# Mutating a minibinder against a Gemmatimonadaceae DUF3828 domain-containing protein

Target, the DUF3828 domain-containing protein: MLLAACAKAEDSTPADVAMQFYVTLEISGVRDLPEPRALMAIEPYLVPALATQLSAAYARRDSATKTAPTEKPPLADGNPFSSLFEGHSTYSAKSTTMRGDTALVLVAFTNTDQKPAVMWSDTLVLVKPQTTWRIADIRYGSTWEFGYQGALSQLLKTP

Starting binder: SEEEKLKKLIELFKKYTEIYKNRPEKRKRPLYVALDEAEEIYKKKPSERAKKLIEKIKEELKK

Predicted starting complex, target first:
């Protein structure tokens, strides 16, 4: 019943969590740094520190936009949840590699708004601090000049 | 527009329910998120399509 379903939620694999995260982003219409409502929807998939970074980054951009509305706001490049600024059309988990208590999920993405379609892979870093896997970071895998480099956690430190 | 948002949400609902058709216990959280989105669309611009989507999501949640 409901109790059994709650216990079964602890059996989600790192790949399951990664895929549910991207599905939830898509359902929430996230195309950019998530506003508070969207952040609430994805928060269960994130380690608290990453959720806090996202919240703080949104607050900084919101404040900067109000203070200097004619200037380019911080993190205005687009969707930060995969390498391509314009976002992705599809996503799929390709592999999971265990490194001690950490799971590295390789996620393959496409963007089909361009011809030919753009394809890339990023690595999601997941940890299990208590009973469920949670995303601790996204390591961008692309080398494009029109994509993010490094990791989401580092991107979010940029004021 | 609310109409574009609704069209996309309908497509995502169909895609998501097909992907998780055999694992209903794993799909509840995204379906609750979809329900919240559909209800917000309906509040801003009531329509029969939005009402139908809300009903379909609720039915799926019962499975």
């Amino acid at each position: 019943m409901l109790l059994a379903a709650c216990a079964k939620a602890e059996d989600s694999t790192p790949a399951d969590v990664a895929m549910q995260f991207y599905v939830t982003l898509e359902i929430s219409g996230v195309r950019d740094l998530p506003e508070p409502r969207a952040l609430m929807a994805i928060e269960p998939y994130l380690v608290p520190a990453l959720a806090t970074q996202l919240s703080a980054a949104y607050a900084r951009r919101d404040s900067a936009t109000k203070t200097a509305p004619t200037e380019k706001p911080p993190l205005a490049d687009g969707n930060p949840f995969s390498s391509l600024f314009e976002g992705h059309s599809t996503y799929s988990a390709k592999s999971t590699t265990m490194r001690g208590d950490t799971a590295l999920v390789l996620v393959a993405f496409t963007n089909t708004d361009q011809k030919p379609a753009v394809m890339w892979s990023d690595t999601l870093v997941l940890v299990k601090p208590q009973t469920t896997w949670r995303i601790a970071d996204i390591r961008y895998g692309s080398t494009w000049e029109f994509g993010y480099q490094g990791a989401l956690s580092q991107l979010l430190k940029t004021p | 527009s609310e109409e574009e948002k609704l069209k996309k949400l309908i497509e995502l609902f169909k895609k998501y329910t097909e992907i998780y058709k055999n694992r209903p216990e794993k799909r509840k959280r995204p379906l609750y998120v979809a329900l919240d989105e559909a209800e917000e669309i309906y509040k801003k611009k009531p329509s029969e399509r939005a009402k139908k989507l809300i009903e379909k999501i609720k039915e799926e949640l019962k499975k």

All structures and binding outcomes here are computational predictions, and none was measured.

## Helix 2 and the loop leading into it

The first design carried P30H, in the binder's helix 2, where proline only grazed target Val23, Thr24, Ile27 and Tyr45. The predicted effect was negative, so the starting sequence stayed. The mutant could not be placed on the target with confidence, leaving no reliable contacts to explain why.

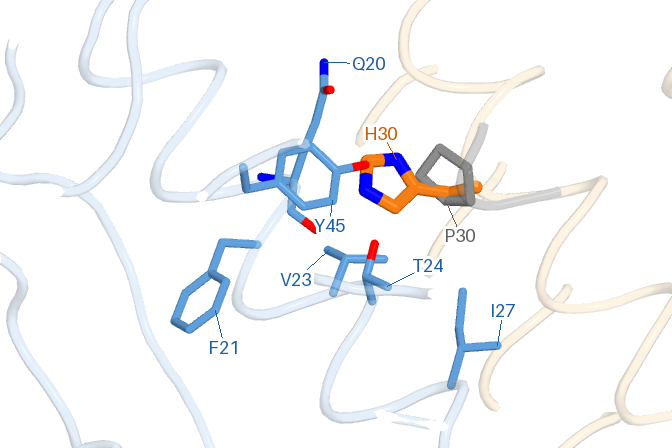
P30H laid onto the earlier pose near target Val23, Thr24, Ile27 and Tyr45, with the old side chain gray, the new one orange and target residues blue. The close-ups each come from a single predicted structure, whose polar contacts are dashed; some don't hold up in repeat predictions, and the text doesn't count them.

K26I replaced a helix 2 lysine that had a backbone hydrogen bond with target Gln20. The predicted effect was strongly positive, making this the best design so far. Ile26 rested against target Asp16 and Gln20, and binder Glu40 gained contact with target Arg37. A compact nonpolar side chain probably settled on this surface more readily than a flexible, charged one.

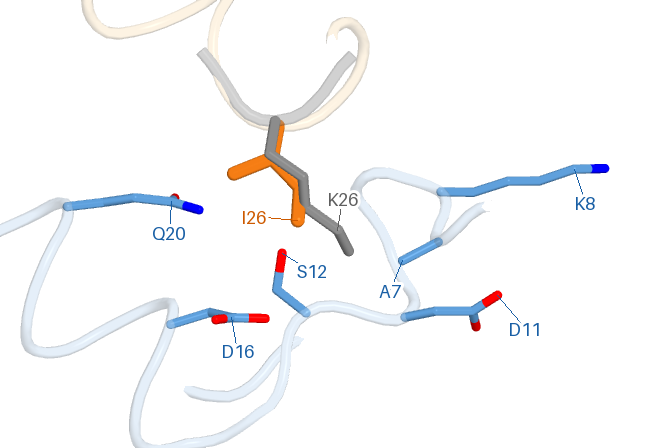
K26I beside target Asp16 and Gln20.

With K26I carried forward, E25W changed the neighboring glutamate, which lay against target Ala7. This had a negative predicted effect and was dropped. Trp25 leaned on target Lys8 instead, while binder Glu40 lost target Arg37. The bulky ring may have nudged the helix out of position.

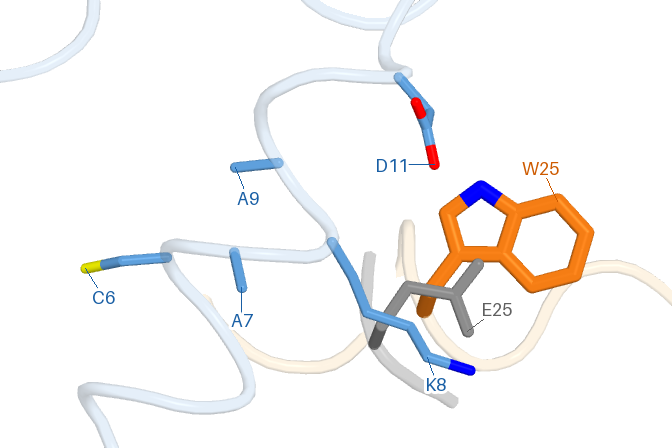
E25W near target Ala7 and Lys8.

E25Q swapped that same glutamate, next to target Ala7, for its uncharged amide. The predicted effect was neutral, and Glu25 stayed. Gln25 touched target Glu10, and binder Ile26 gained a backbone hydrogen bond with target Gln20. The negative charge seemed to contribute little.

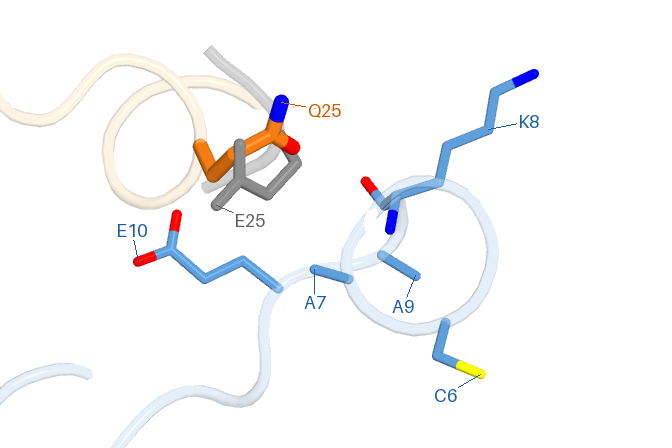
E25Q with target Ala7 and Glu10.

Farther along helix 2, E37I removed the salt bridge between binder Glu37 and target Arg37. The predicted effect came out negative, so glutamate was retained. Ile37 reached target Ile27, but binder Val33 lost target Thr24 and binder Glu40 lost target Arg37. The hydrophobic contact apparently could not make up for the charge pair.

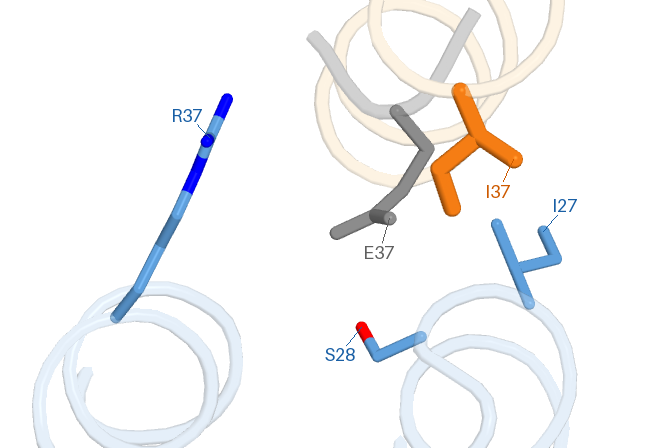
E37I facing target Ile27, Ser28 and Arg37.

In the loop between the binder's helices, R23Y replaced an arginine that formed a salt bridge with target Asp16. Its predicted effect was strongly negative, and it was discarded. No dependable bound arrangement emerged. Tyrosine cannot supply a positive charge, so the mutation plausibly removed an anchor for the loop.

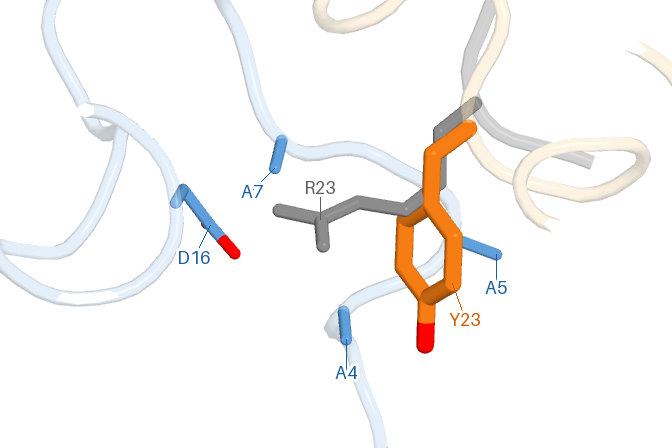
R23Y near target Ala4, Ala7 and Asp16.

## The middle of helix 2, around target Ile27 and Tyr45

V33E put a carboxylate where binder Val33 nestled among target Thr24, Ile27 and Ala41. The result was a large negative predicted effect, and valine stayed. The binder's placement became uncertain. Burying a charge without a partner is costly, which likely made glutamate a poor match for this mostly nonpolar patch.

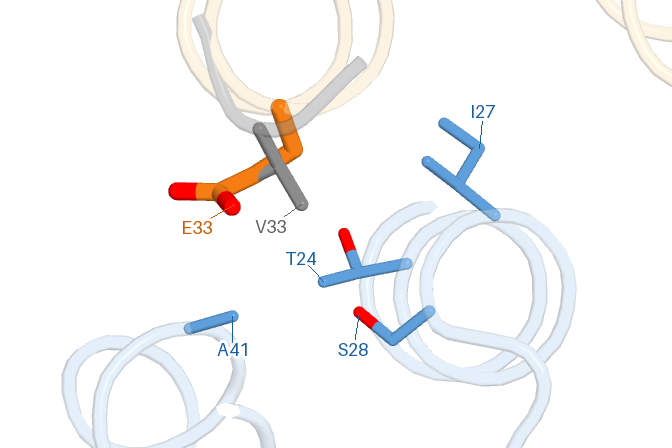
V33E among target Thr24, Ile27 and Ala41.

Next door, A34M lengthened a binder alanine that touched target Ile27. Here the predicted effect was positive, and K26I+A34M became the best design so far. Met34 kept the same partner, although binder Glu40 lost target Arg37. Methionine suits helices and may have covered the target isoleucine more fully, but no new partner appeared to account for the gain.

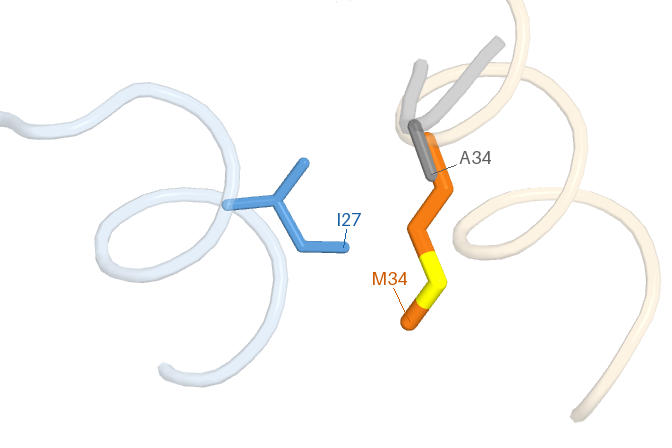
A34M against target Ile27.

V33F introduced an aromatic ring in place of the valine held by target Thr24, Ile27 and Ala41. The predicted effect was sharply negative, and the mutation was rejected. The complex could not be modelled confidently. Since phenylalanine is also nonpolar, the likely problem was size.

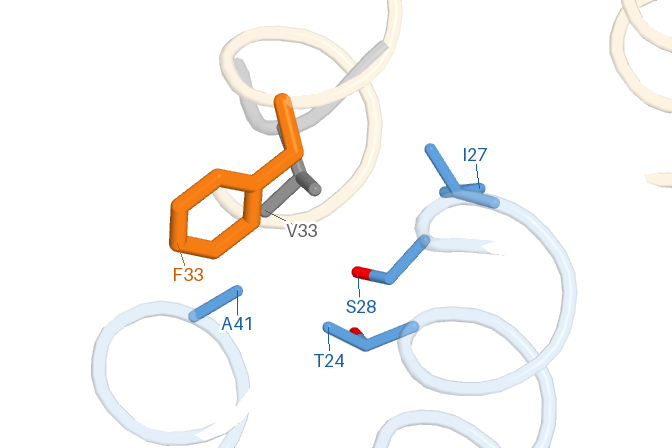
V33F with target Thr24, Ile27 and Ala41.

One helical turn earlier, R29M changed a binder arginine lying across target Pro44 and Tyr45. With a negative predicted effect, it was not kept. Met29 touched both of those residues, and binder Asp36 even gained a salt bridge with target Arg37, so the contacts did not explain the decline.

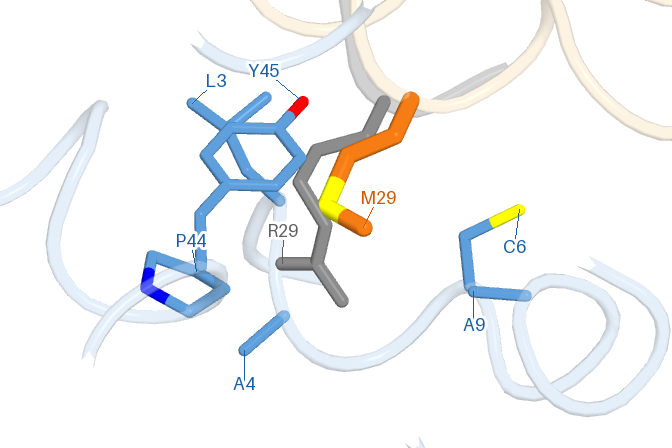
R29M beside target Pro44 and Tyr45.

V33W placed the largest side chain at the valine's site between target Thr24, Ile27 and Ala41. The predicted effect was again strongly negative, leaving Val33 in place. No trustworthy binding geometry resulted. Together with glutamate and phenylalanine, this suggested a snug site with room for only a small, uncharged residue.

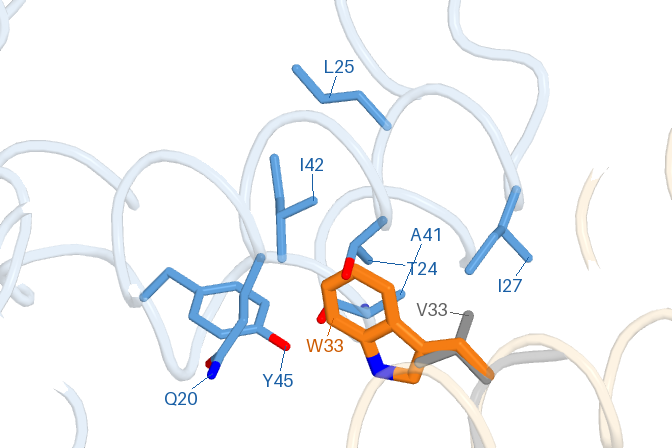
V33W laid onto the earlier pose among target Thr24, Ile27, Ala41 and Tyr45.

M34V shortened the binder methionine resting on target Ile27. It had a large negative predicted effect, so Met34 remained. Val34 still touched that isoleucine, and binder Asp36 and Glu40 picked up target Arg37, but binder Pro30 lost target Gln20. Valine's shorter reach and beta branching, which helices accommodate less well, may both have mattered.

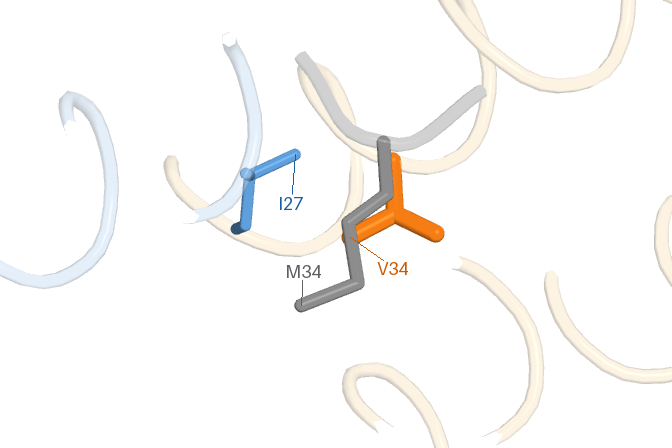
M34V next to target Ile27.

## The surface around target Gln20 and the nearby loop

E25K reversed the charge of binder Glu25, which in the best design so far sat against the like-charged target Glu10. The predicted effect was negligible, and the mutation was not adopted. Lys25 only brushed that glutamate, while binder Ile26 gained target Ser12. No salt bridge formed, consistent with an edge position where charge mattered little.

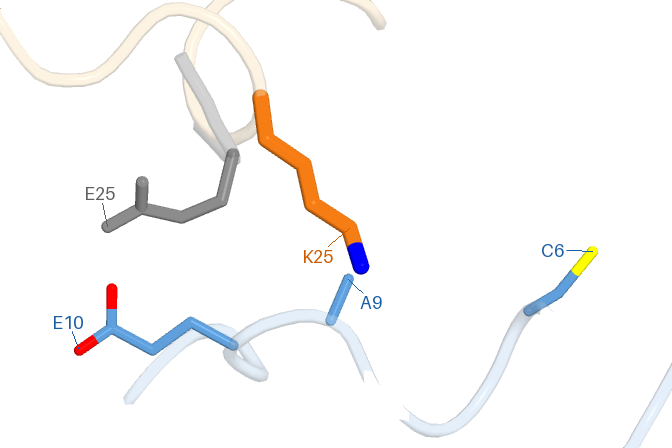
E25K near target Ala9 and Glu10.

P30H was then made on the K26I+A34M background, where binder Pro30 contacted target Gln20. The predicted effect was strongly positive, and K26I+P30H+A34M became the best design so far. His30 fitted against target Gln20, Val23 and Ile27 and hydrogen bonded to target Thr24. Binder Tyr16 gained hydrogen bonds to target Glu26 and Tyr91, and binder Asp36 formed a salt bridge with target Arg37, although binder Arg29 lost target Pro44.

The ring probably filled space that proline left open, and removing proline may have regularized the helix. Because the same mutation had hurt the starting design, its benefit apparently depended on K26I, A34M or both.

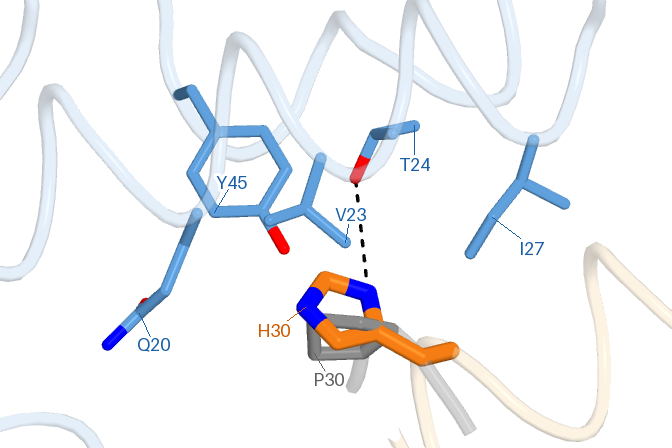
P30H among target Gln20, Val23, Thr24 and Ile27.

On helix 1, Y20Q replaced a binder tyrosine that leaned on target Gln20. The predicted effect proved strongly negative, so tyrosine was kept. The new glutamine scarcely reached target Val23. Binder His30 gained contact with target Thr24 and hydrogen bonds to target Tyr45 and the backbone of target Gln20, but these seemingly could not replace the aromatic packing.

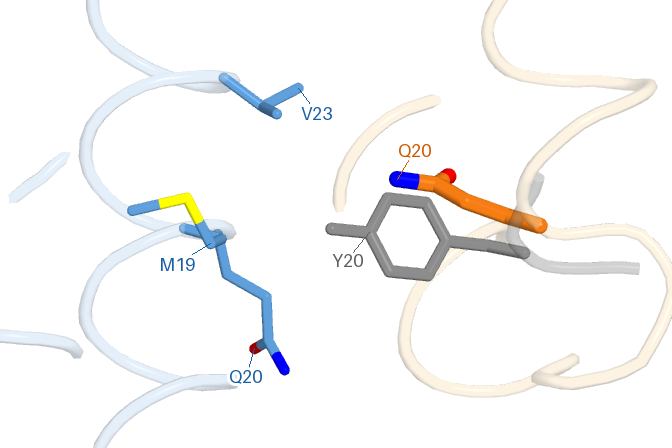
Y20Q near target Met19, Gln20 and Val23.

I26P put proline early in helix 2, where binder Ile26 touched target Ala9 and Gln20. Its predicted effect was neutral, and isoleucine stayed. Pro26 kept the glutamine contact, binder Glu25 reached target Ala9, and binder Arg29 hydrogen bonded to target Gln20 and Tyr45. Proline is often tolerated in a helix's first turn, and being compact and uncharged may have been enough here.

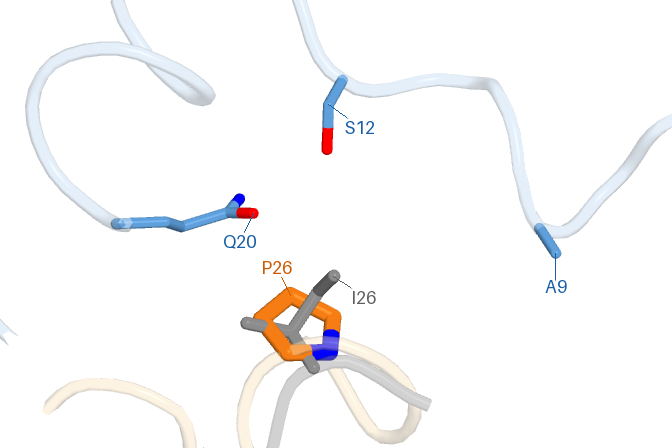
I26P with target Ala9, Ser12 and Gln20.

H30F exchanged the binder histidine that touched target Gln20, Val23 and Ile27 and hydrogen bonded to target Thr24. There was essentially no predicted effect, so His30 was retained. Phe30 preserved the packing without the hydrogen bond, while binder Glu37 lost contact with target Ile27. Filling the space with a ring thus appeared more important than the polar bond.

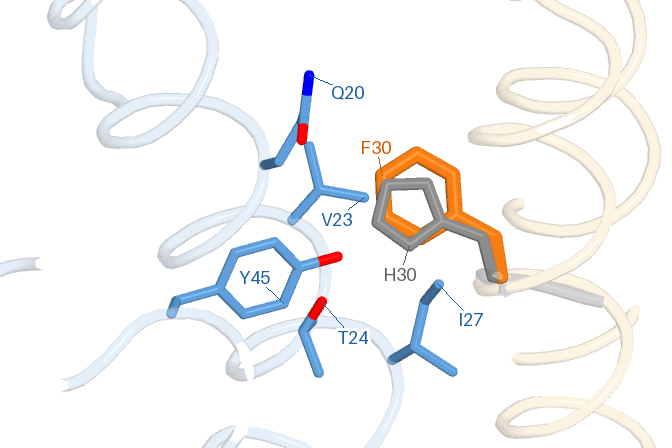
H30F against target Gln20, Val23, Thr24 and Ile27.

N22S shortened an asparagine in the binder's loop that made only glancing contact with target Ala7. The predicted effect was neutral, and Asn22 stayed. Ser22 had no consistent target partner, suggesting that this position added little to the interface.

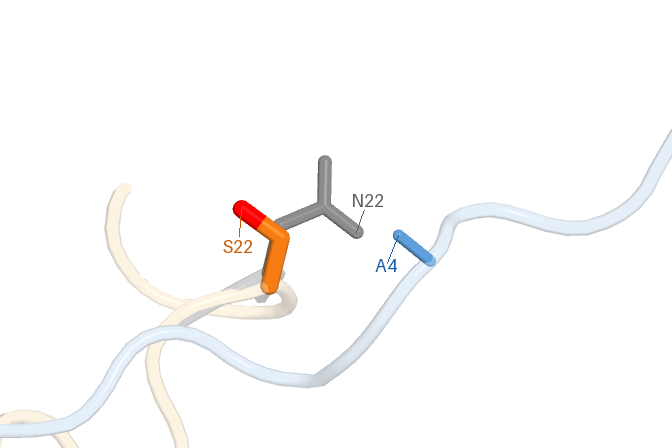
N22S with target Ala4.

## The interface as a whole

The best design overall was K26I+P30H+A34M, with a confidently modelled interface and a large positive predicted effect relative to the start.

Final binder: SEEEKLKKLIELFKKYTEIYKNRPEIRKRHLYVMLDEAEEIYKKKPSERAKKLIEKIKEELKK

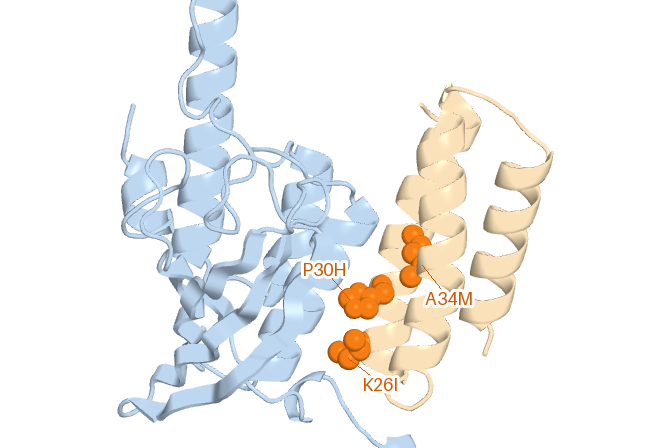
The final complex, with the target pale blue, the binder pale orange and the side chains of K26I+P30H+A34M as orange spheres.

The predictions favored a binder that covered the target helix bearing Gln20, Val23, Thr24 and Ile27 with closely fitting side chains. On binder helix 2, that meant a compact nonpolar residue at 26 (Ile or Pro), a small valine at 33, a flexible methionine at 34 and, with Ile26 and Met34 present, an aromatic ring at 30 (His or Phe). On binder helix 1, tyrosine was much preferred to glutamine at 20. Binder Leu12 and Tyr16 also covered this surface, though neither was mutated.

Around that core, the predictions favored keeping binder Arg23 paired with target Asp16, binder Glu37 paired with target Arg37, and binder Arg29 against target Tyr45. Binder positions 22 and 25 tolerated the polar replacements tried. The binder changes they disfavored were a negative charge or a large ring at 33, valine at 34, tryptophan at 25, methionine at 29, and trading either of those salt bridges for an uncharged side chain.